The target is a C40 family peptidase from Clostridium perfringens.

Target sequence: MGRPYVFGATGPDSFDCSGFTSYVYRNAVGREITRTTYTQINQGRPVSRDQLQPGDLVFTNGVGHVGIYVGGGNMIHAARPGVGVIVGPIYNFSSARRIL

Starting nanobody, numbered sequentially along the chain: DVQLVESGGGLVQAGGSLRLSCAASGFTFSAIYMYWGRQAPGKGREWVSGINLRRGGRAYASSVKGRFTISRDNAKNTLYLQMNNLKPEDTALYYCVKITFPINPSLPTLEISNYWGQGTQVTVSS

Backbone model:
Amino acid sequence: MGRPYVFGATGPDSFDCSGFTSYVYRNAVGREITRTTYTQINQGRPVSRDQLQPGDLVFTNGVGHVGIYVGGGNMIHAARPGVGVIVGPIYNFSSARRIL
Amino acid sequence: DVQLVESGGGLVQAGGSLRLSCAASGFTFSAIYMYWGRQAPGKGREWVSGINLRRGGRAYASSVKGRFTISRDNAKNTLYLQMNNLKPEDTALYYCVKITFPINPSLPTLEISNYWGQGTQVTVSS
Repeated sequence: MGRPYVFGATGPDSFDCSGFTSYVYRNAVGREITRTTYTQINQGRPVSRDQLQPGDLVFTNGVGHVGIYVGGGNMIHAARPGVGVIVGPIYNFSSARRIL
Repeated sequence: DVQLVESGGGLVQAGGSLRLSCAASGFTFSAIYMYWGRQAPGKGREWVSGINLRRGGRAYASSVKGRFTISRDNAKNTLYLQMNNLKPEDTALYYCVKITFPINPSLPTLEISNYWGQGTQVTVSS
């Protein structure tokens, strides 16, 4: 199993990290954002780690991964194959973006 | 009304085991992302373990991996943390957290909130 399925996801397939962030923004606030980490990293306004607020996009390992900040130093993200969508800590913070 | 009630803490000697429970009510448990956190005396909150809505999706802090196991029982609306081979550094208030995603298409912001239980104290003596 290389791609996890998550209850409540809109697709019949698994989420990757940027697919999850796109899904949440579309379904929670009706906001379209781009599909890949390479394009999402340029959307919105830059945010420093000290200024993170819930809802900010958080990029880790450069452009390698993206999640949504939920507070307390944690993000919700499609973490990796076999795990799927969880709330976990921000490891290897690179940058953050505030879409709204 | 939303309630998260943690139980199963206590005093245990190093090397011992405890099983924590987080009984949830007031929401559809099977559709909600949850995790365990802890706060040691004089320290900030630390993420301990998270779980997917589906079976098998689990992650752990490196300090507890191999010793702790998170699970959920959707029929009983309960989140669990099995803690084995406990160490004095595991001493902390343990709490479960749920994440709320309110849908509000008339607002331009993504509103996310956390709901914490009161916690259950785990004290590990040497």

All structures and outcomes here are computed predictions, and none has been measured in an experiment.

## Variant 1

Q: Does Leu53→Pro + Arg54→Gly + Asn104→Asp + Thr109→Ser improve predicted binding, or is it a liability?

A: It's a predicted liability. In CDR2, Leu53 and Arg54 have no steady contact, and Pro53 only grazes the target's Val6. In CDR3, position 104 stays marginal, while 109 trades a brush with target Val29 for one with Leu100. Framework Trp47 stops packing on target Asn74, perhaps because proline and glycine reshape CDR2, but no swap is isolated.

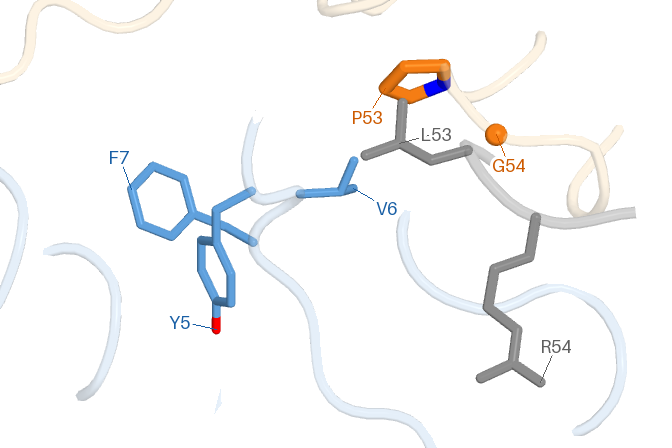
Leu53→Pro + Arg54→Gly near target Tyr5, Val6 and Phe7, with old side chains gray, new ones orange and target residues blue. These views use one predicted model apiece and draw its polar contacts as dashes; the text follows the consensus of the predictions, so the two can differ.

## Variant 2

Q: Imagine a binder differing from the parent, the best design so far, only by Tyr33→Gln + Thr109→Val. How would its predicted affinity compare?

A: It comes out roughly unchanged, so the parent stays. Tyr33 in CDR1 packs on the target's Ile76 and Val85. Gln33 keeps Ile76 and hydrogen-bonds to the Val85 backbone, which may offset the lost ring. Val109 touches the target only lightly, as threonine does.

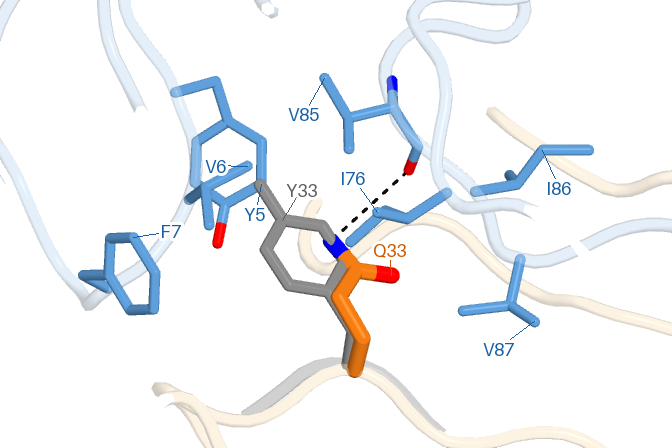
Tyr33→Gln beside target Ile76, Val85 and Val87.

## Variant 3

Q: Would replacing the parent with Arg58→Met + Ile99→Met + Pro102→Ile + Ile103→Met improve our hit?

A: No, it's a large predicted setback, with no reliable docking. In the parent, Ile99 of CDR3 packs on target Val70, while the other three residues only skim the surface. Flexible methionine may fit Val70 less well than branched isoleucine, or losing Pro102 may alter the loop. The effects cannot be separated.

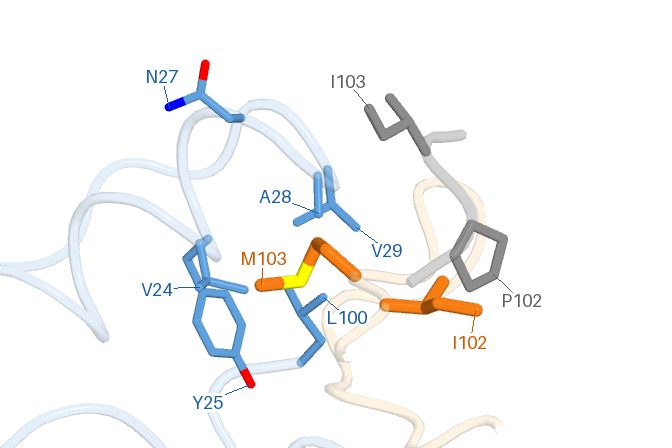
Ile103→Met + Pro102→Ile, laid onto the parent's pose, near target Asn27, Ala28 and Val29.

## Variant 4

Q: What would you expect Ala31→Leu + Ile112→Pro to do to the strength of binding, if anything?

A: Probably weaken it greatly, and the model finds no convincing complex. Ala31 in CDR1 has no lasting contact, whereas Ile112 in CDR3 rests on the target's Pro54 and Val70. Proline shortens that hydrophobic side chain and constrains the backbone, making it the likelier cause, though Leu31 may contribute.

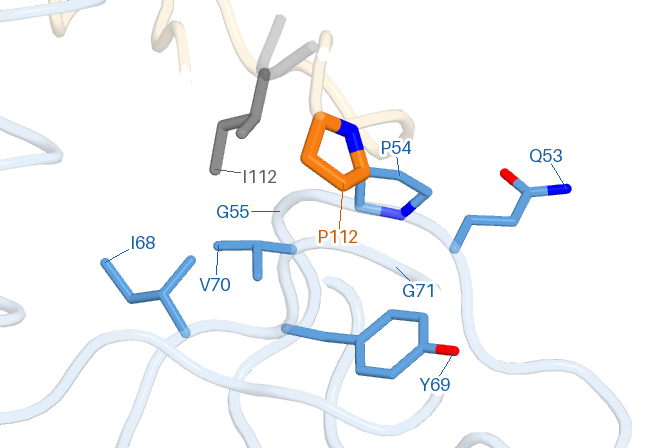
Ile112→Pro, laid onto the parent's pose, near target Pro54, Gly55 and Val70.

## Variant 5

Q: Is Tyr35→Asn + Asn104→Asp expected to help binding or hurt it?

A: It's expected to hurt badly, leaving no trustworthy pose. Tyr35 in CDR1 packs on target Val87 and hydrogen-bonds to Asn74, and asparagine has neither its reach nor its aromatic surface. Asn104 merely brushes target Ala28, and variant 1 still docks with Asp104, so suspicion falls mainly on losing the tyrosine.

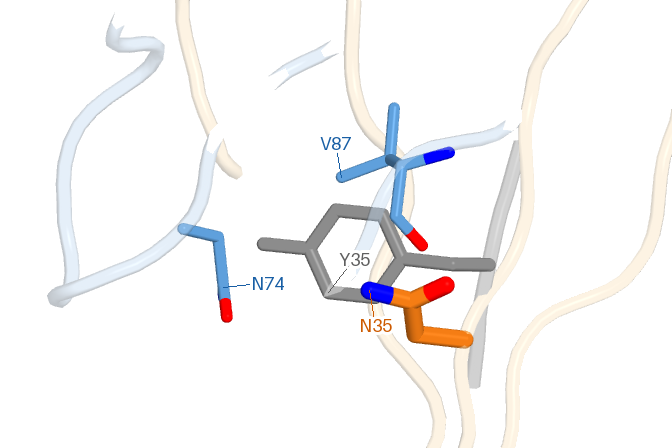
Tyr35→Asn beside target Asn74 and Val87.

## Variant 6

Q: Suppose the parent changes only by Leu107→Ser + Thr109→Pro. How would the modelled affinity compare?

A: Modelled affinity is comparable, and the parent is kept. Both original CDR3 residues graze target Val29. Ser107 loses that touch and Pro109 brushes Leu100 instead, so there seems little packing to lose. The binder's Asn52 also gives up its hydrogen bond to the target's Val85 backbone, at no evident net cost.

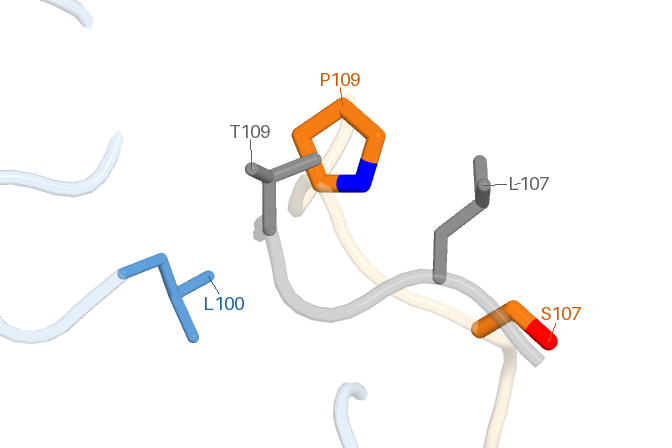
Thr109→Pro + Leu107→Ser near target Leu100.

## Variant 7

Q: Would Ser30→Val + Asn52→Phe + Arg54→Val + Arg58→Asp give us a better hit than the parent?

A: No, the prediction is a severe setback, without a dependable binding mode. Asn52 in CDR2 hydrogen-bonds to the target backbone at Val83 and Val85. Phenylalanine cannot do this and needs more room, which could explain the loss. Ser30, Arg54 and Arg58 have little or no contact, but replacing the arginines also shifts the loop's charge considerably.

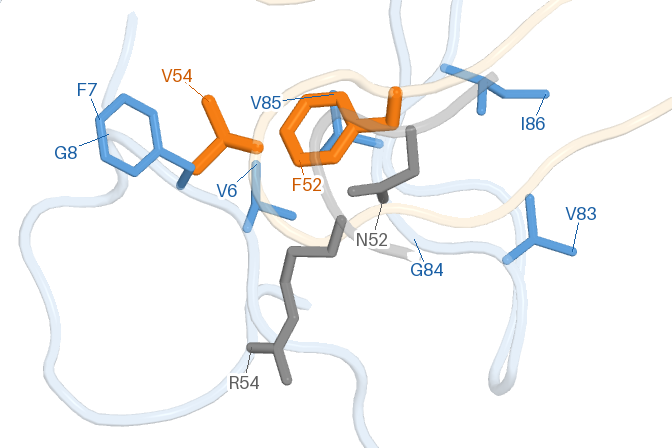
Asn52→Phe + Arg54→Val, laid onto the parent's pose, near target Val83, Gly84 and Val85.

## Variant 8

Q: What effect, if any, should Ser30→His + Gly57→Ala have on binding?

A: They are predicted to weaken it. Position 30 stays out of steady contact. Gly57 in CDR2 lies lightly against target Gly82, Val83 and Ile86, and Ala57 against Val83, Val85 and Ile86. These contacts don't explain the decline, though the loop may need glycine's backbone freedom.

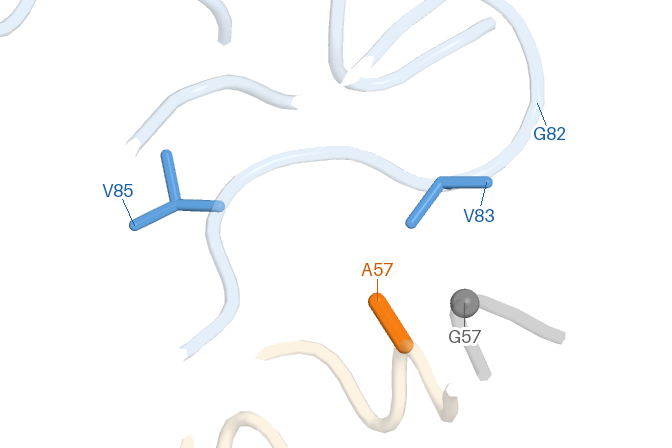
Gly57→Ala beside target Gly82, Val83 and Val85.

## Variant 9

Q: Is Leu107→Ile + Thr109→Ser an asset or a liability for predicted binding?

A: It's a major predicted liability, and the binder no longer docks convincingly. Both parent residues only skim target Val29, and both positions change harmlessly in variant 6. The contacts offer no explanation for so large an effect from such conservative swaps.

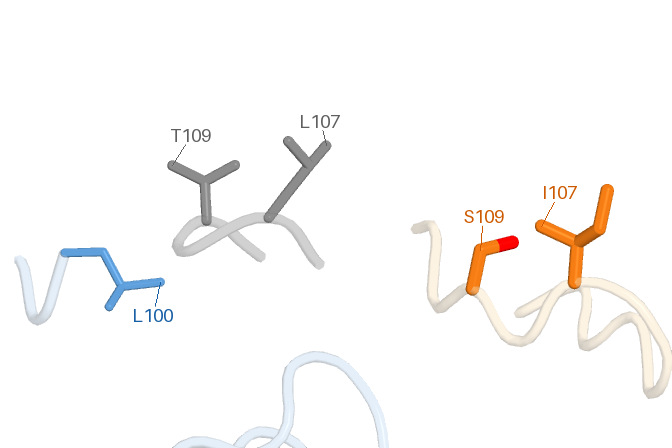
Thr109→Ser + Leu107→Ile, laid onto the parent's pose, near target Leu100.

## Variant 10

Q: Picture the parent with Arg58→Thr + Thr100→Ala + Pro102→Gly + Ile103→Arg. How would its computed affinity compare?

A: Computed affinity is higher, and this becomes the parent. Ile103 only brushes target Asn27 and Ala28, whereas Arg103 packs on Val29, presumably through its long aliphatic stem. Pro102 grazes Ala28, and Gly102 extends that light touch to Arg3, Pro4, Tyr5 and Val29. Position 58 remains peripheral and 100 makes no steady contact.

The pose shifts, with the binder's Phe101 gaining target Phe7 and Tyr35 losing its hydrogen bond to Asn74. A more flexible CDR3 may settle better against the target's helix, but the credit belongs to the set.

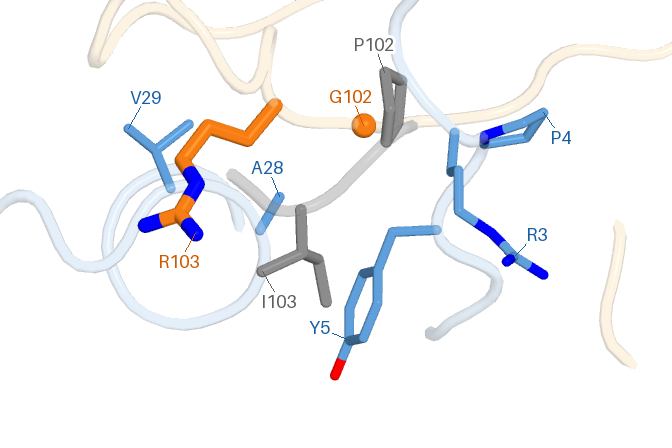
Ile103→Arg + Pro102→Gly, with the old binder laid onto the new pose, near target Tyr5, Ala28 and Val29.

## Variant 11

Q: Would moving to Ala31→Thr + Tyr33→Phe + Thr109→Ser + Ile112→Val improve the hit?

A: No, it's predicted to be a lateral move, and the parent stays. In the shifted pose, Ala31 packs on target Ala9 and Thr109 on Leu100, and their replacements lose that packing. Phe33 keeps Ile76 and Val85 and adds Phe7, which the binder's Phe101 releases. Val112 still covers Pro54 and Val70. The central hydrophobic contacts survive, which may be why little changes.

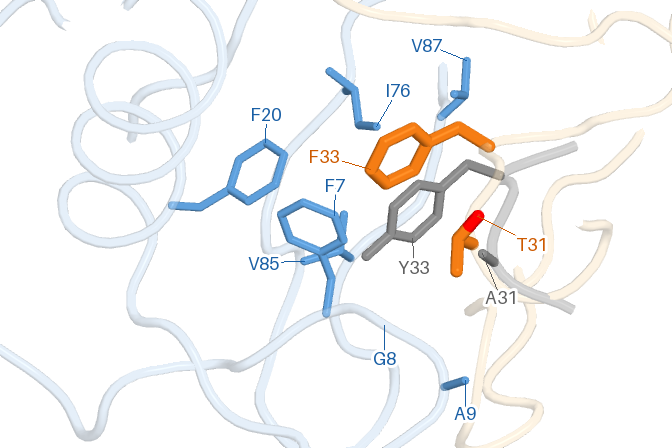
Tyr33→Phe + Ala31→Thr near target Phe7, Ala9, Ile76 and Val85.

## Variant 12

Q: What would you expect from Ala31→Thr + Pro108→Gly for binding strength?

A: Probably stronger binding in the model, and both swaps are carried forward. Pro108 in CDR3 only grazes target Val29 and Arg31, while Gly108 hydrogen-bonds to Arg31 through its backbone. Removing the proline ring plausibly frees the loop to make that bond. Thr31 again loses the packing on target Ala9, so the glycine is the likelier source of the gain, although it is not tested alone.

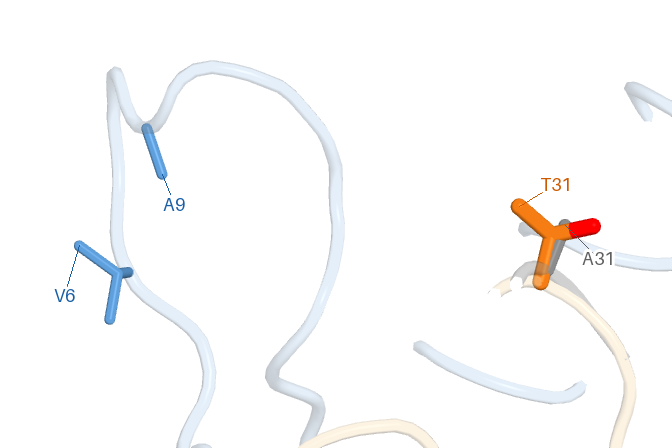
Ala31→Thr near target Val6 and Ala9.

## Variant 13

Q: Does Arg54→Gln + Arg103→Gln + Leu107→Glu + Asn114→Val benefit modelled binding, or set it back?

A: It sets modelled binding back. Asn114 in CDR3 hydrogen-bonds to the target's Val70 backbone, which valine's side chain cannot do. Glu107 loses leucine's brush with target Arg31, and the binder's Leu110 comes off Gly55.

There are gains too. Gln54 packs on target Gly2 where arginine grazes Asp13, Gln103 keeps Val29 and adds a bond to its backbone, and the binder's Phe101 reaches Phe20. The lost Asn114 bond or the more negative charge may outweigh them.

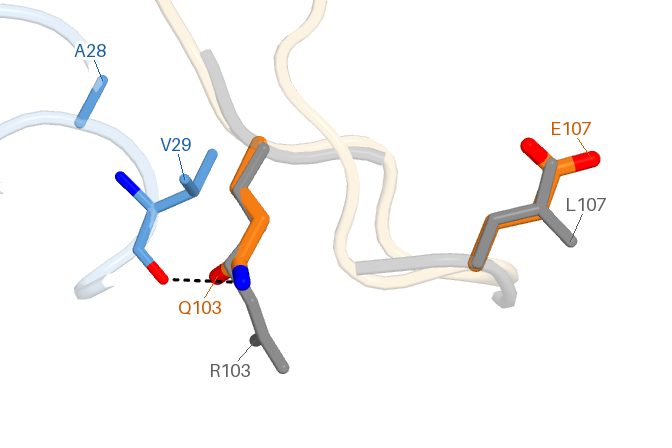
Arg103→Gln + Leu107→Glu near target Ala28 and Val29.

## Variant 14

Q: If Gly57→Thr + Ile112→Trp were the only differences from the parent, how would predicted affinity compare?

A: Predicted affinity is far lower. Thr57 turns glycine's light touch on target Val83 into packing and a backbone hydrogen bond, but Trp112 holds only Pro54 and loses Val70. The pose shifts: binder residues Thr31, Tyr33 and Leu53 gain packing, while Arg103, Thr109 and Leu110 lose target Val29, Leu100 and Val24, respectively. Added bulk at either site may pry CDR3 away.

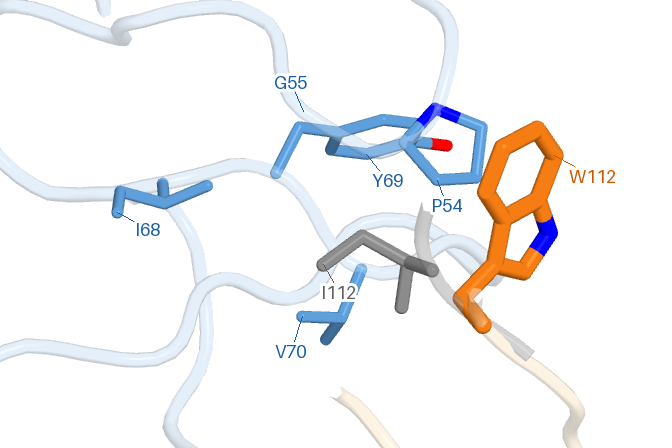
Ile112→Trp beside target Pro54, Ile68 and Val70.

## Variant 15

Q: Would trading the parent for Tyr33→Phe + Thr58→Arg + Arg103→Gln + Ile112→Val improve our hit?

A: No, it's a predicted step backward, which the contacts don't explain. Phe33 adds target Phe7, Gln103 adds a bond to the Val29 backbone, positions 58 and 112 keep their partners, and the binder's Pro105 gains Met1. Phe33 and Val112 are tolerated in variant 11, which points tentatively to Arg58 or to Gln103, also present in variant 13.

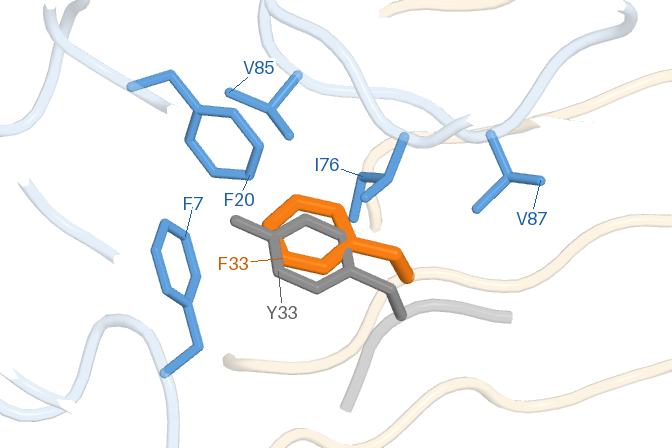
Tyr33→Phe beside target Phe7, Ile76 and Val85.

## Variant 16

Q: How would you expect Arg54→Asn + Ile112→Leu to affect binding, if at all?

A: They probably weaken it, by the prediction. Asn54 loses arginine's faint contact with target Asp13, and perhaps a charge attraction with it. Leu112 keeps Pro54 and Val70 and adds Ile68, so lost packing is not the obvious cause. Leucine's different branching could matter, but the two swaps cannot be disentangled.

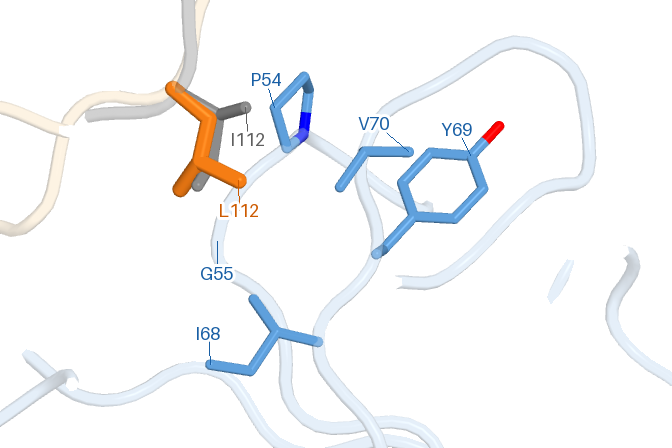
Ile112→Leu beside target Pro54, Ile68 and Val70.

## The resulting design

The best design is variant 12, which carries Ala31→Thr + Arg58→Thr + Thr100→Ala + Pro102→Gly + Ile103→Arg + Pro108→Gly. It is predicted to bind far better than the starting nanobody, with moderate confidence in the modelled interface.

Final sequence: DVQLVESGGGLVQAGGSLRLSCAASGFTFSTIYMYWGRQAPGKGREWVSGINLRRGGTAYASSVKGRFTISRDNAKNTLYLQMNNLKPEDTALYYCVKIAFGRNPSLGTLEISNYWGQGTQVTVSS

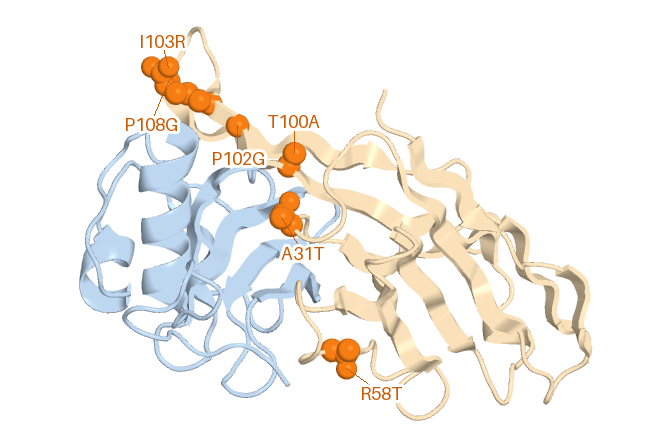
The whole final complex, with the target pale blue, the binder pale orange and side chains that differ from the start as orange spheres.

## What the target wants

The predictions favor hydrophobic cover of the target's strands and helix, supported by hydrogen bonds to its backbone. On the strands, binder Tyr33 covers Ile76 and Val85, Tyr35 covers Val87, and Trp47 lies on Asn74, Gly88 and Pro89. Position 33 appears to accept phenylalanine or glutamine, while 35 seems to need its ring. Asn52 and Asn114 supply small polar side chains for the target backbone at Val85 and Val70.

In CDR3, binder Phe101 and Leu110 cover the helix around target Val24, and Ile99 and Ile112 meet at Val70. Position 112 seems to prefer a compact, beta-branched isoleucine or valine. The favored loop also has glycines at 102 and 108, with Arg103 on target Val29 and the Gly108 backbone bonded to Arg31.

The predictions disfavor variants with proline or tryptophan at 112, a side chain at 57, hydrophobic replacements for Asn52 or Asn114, or the loss of Arg54 or Arg103. Each of these comes with other swaps, so the blame is inferred. Extra contacts alone do not ensure better predicted binding, especially when they come at the cost of CDR3's hold on the target.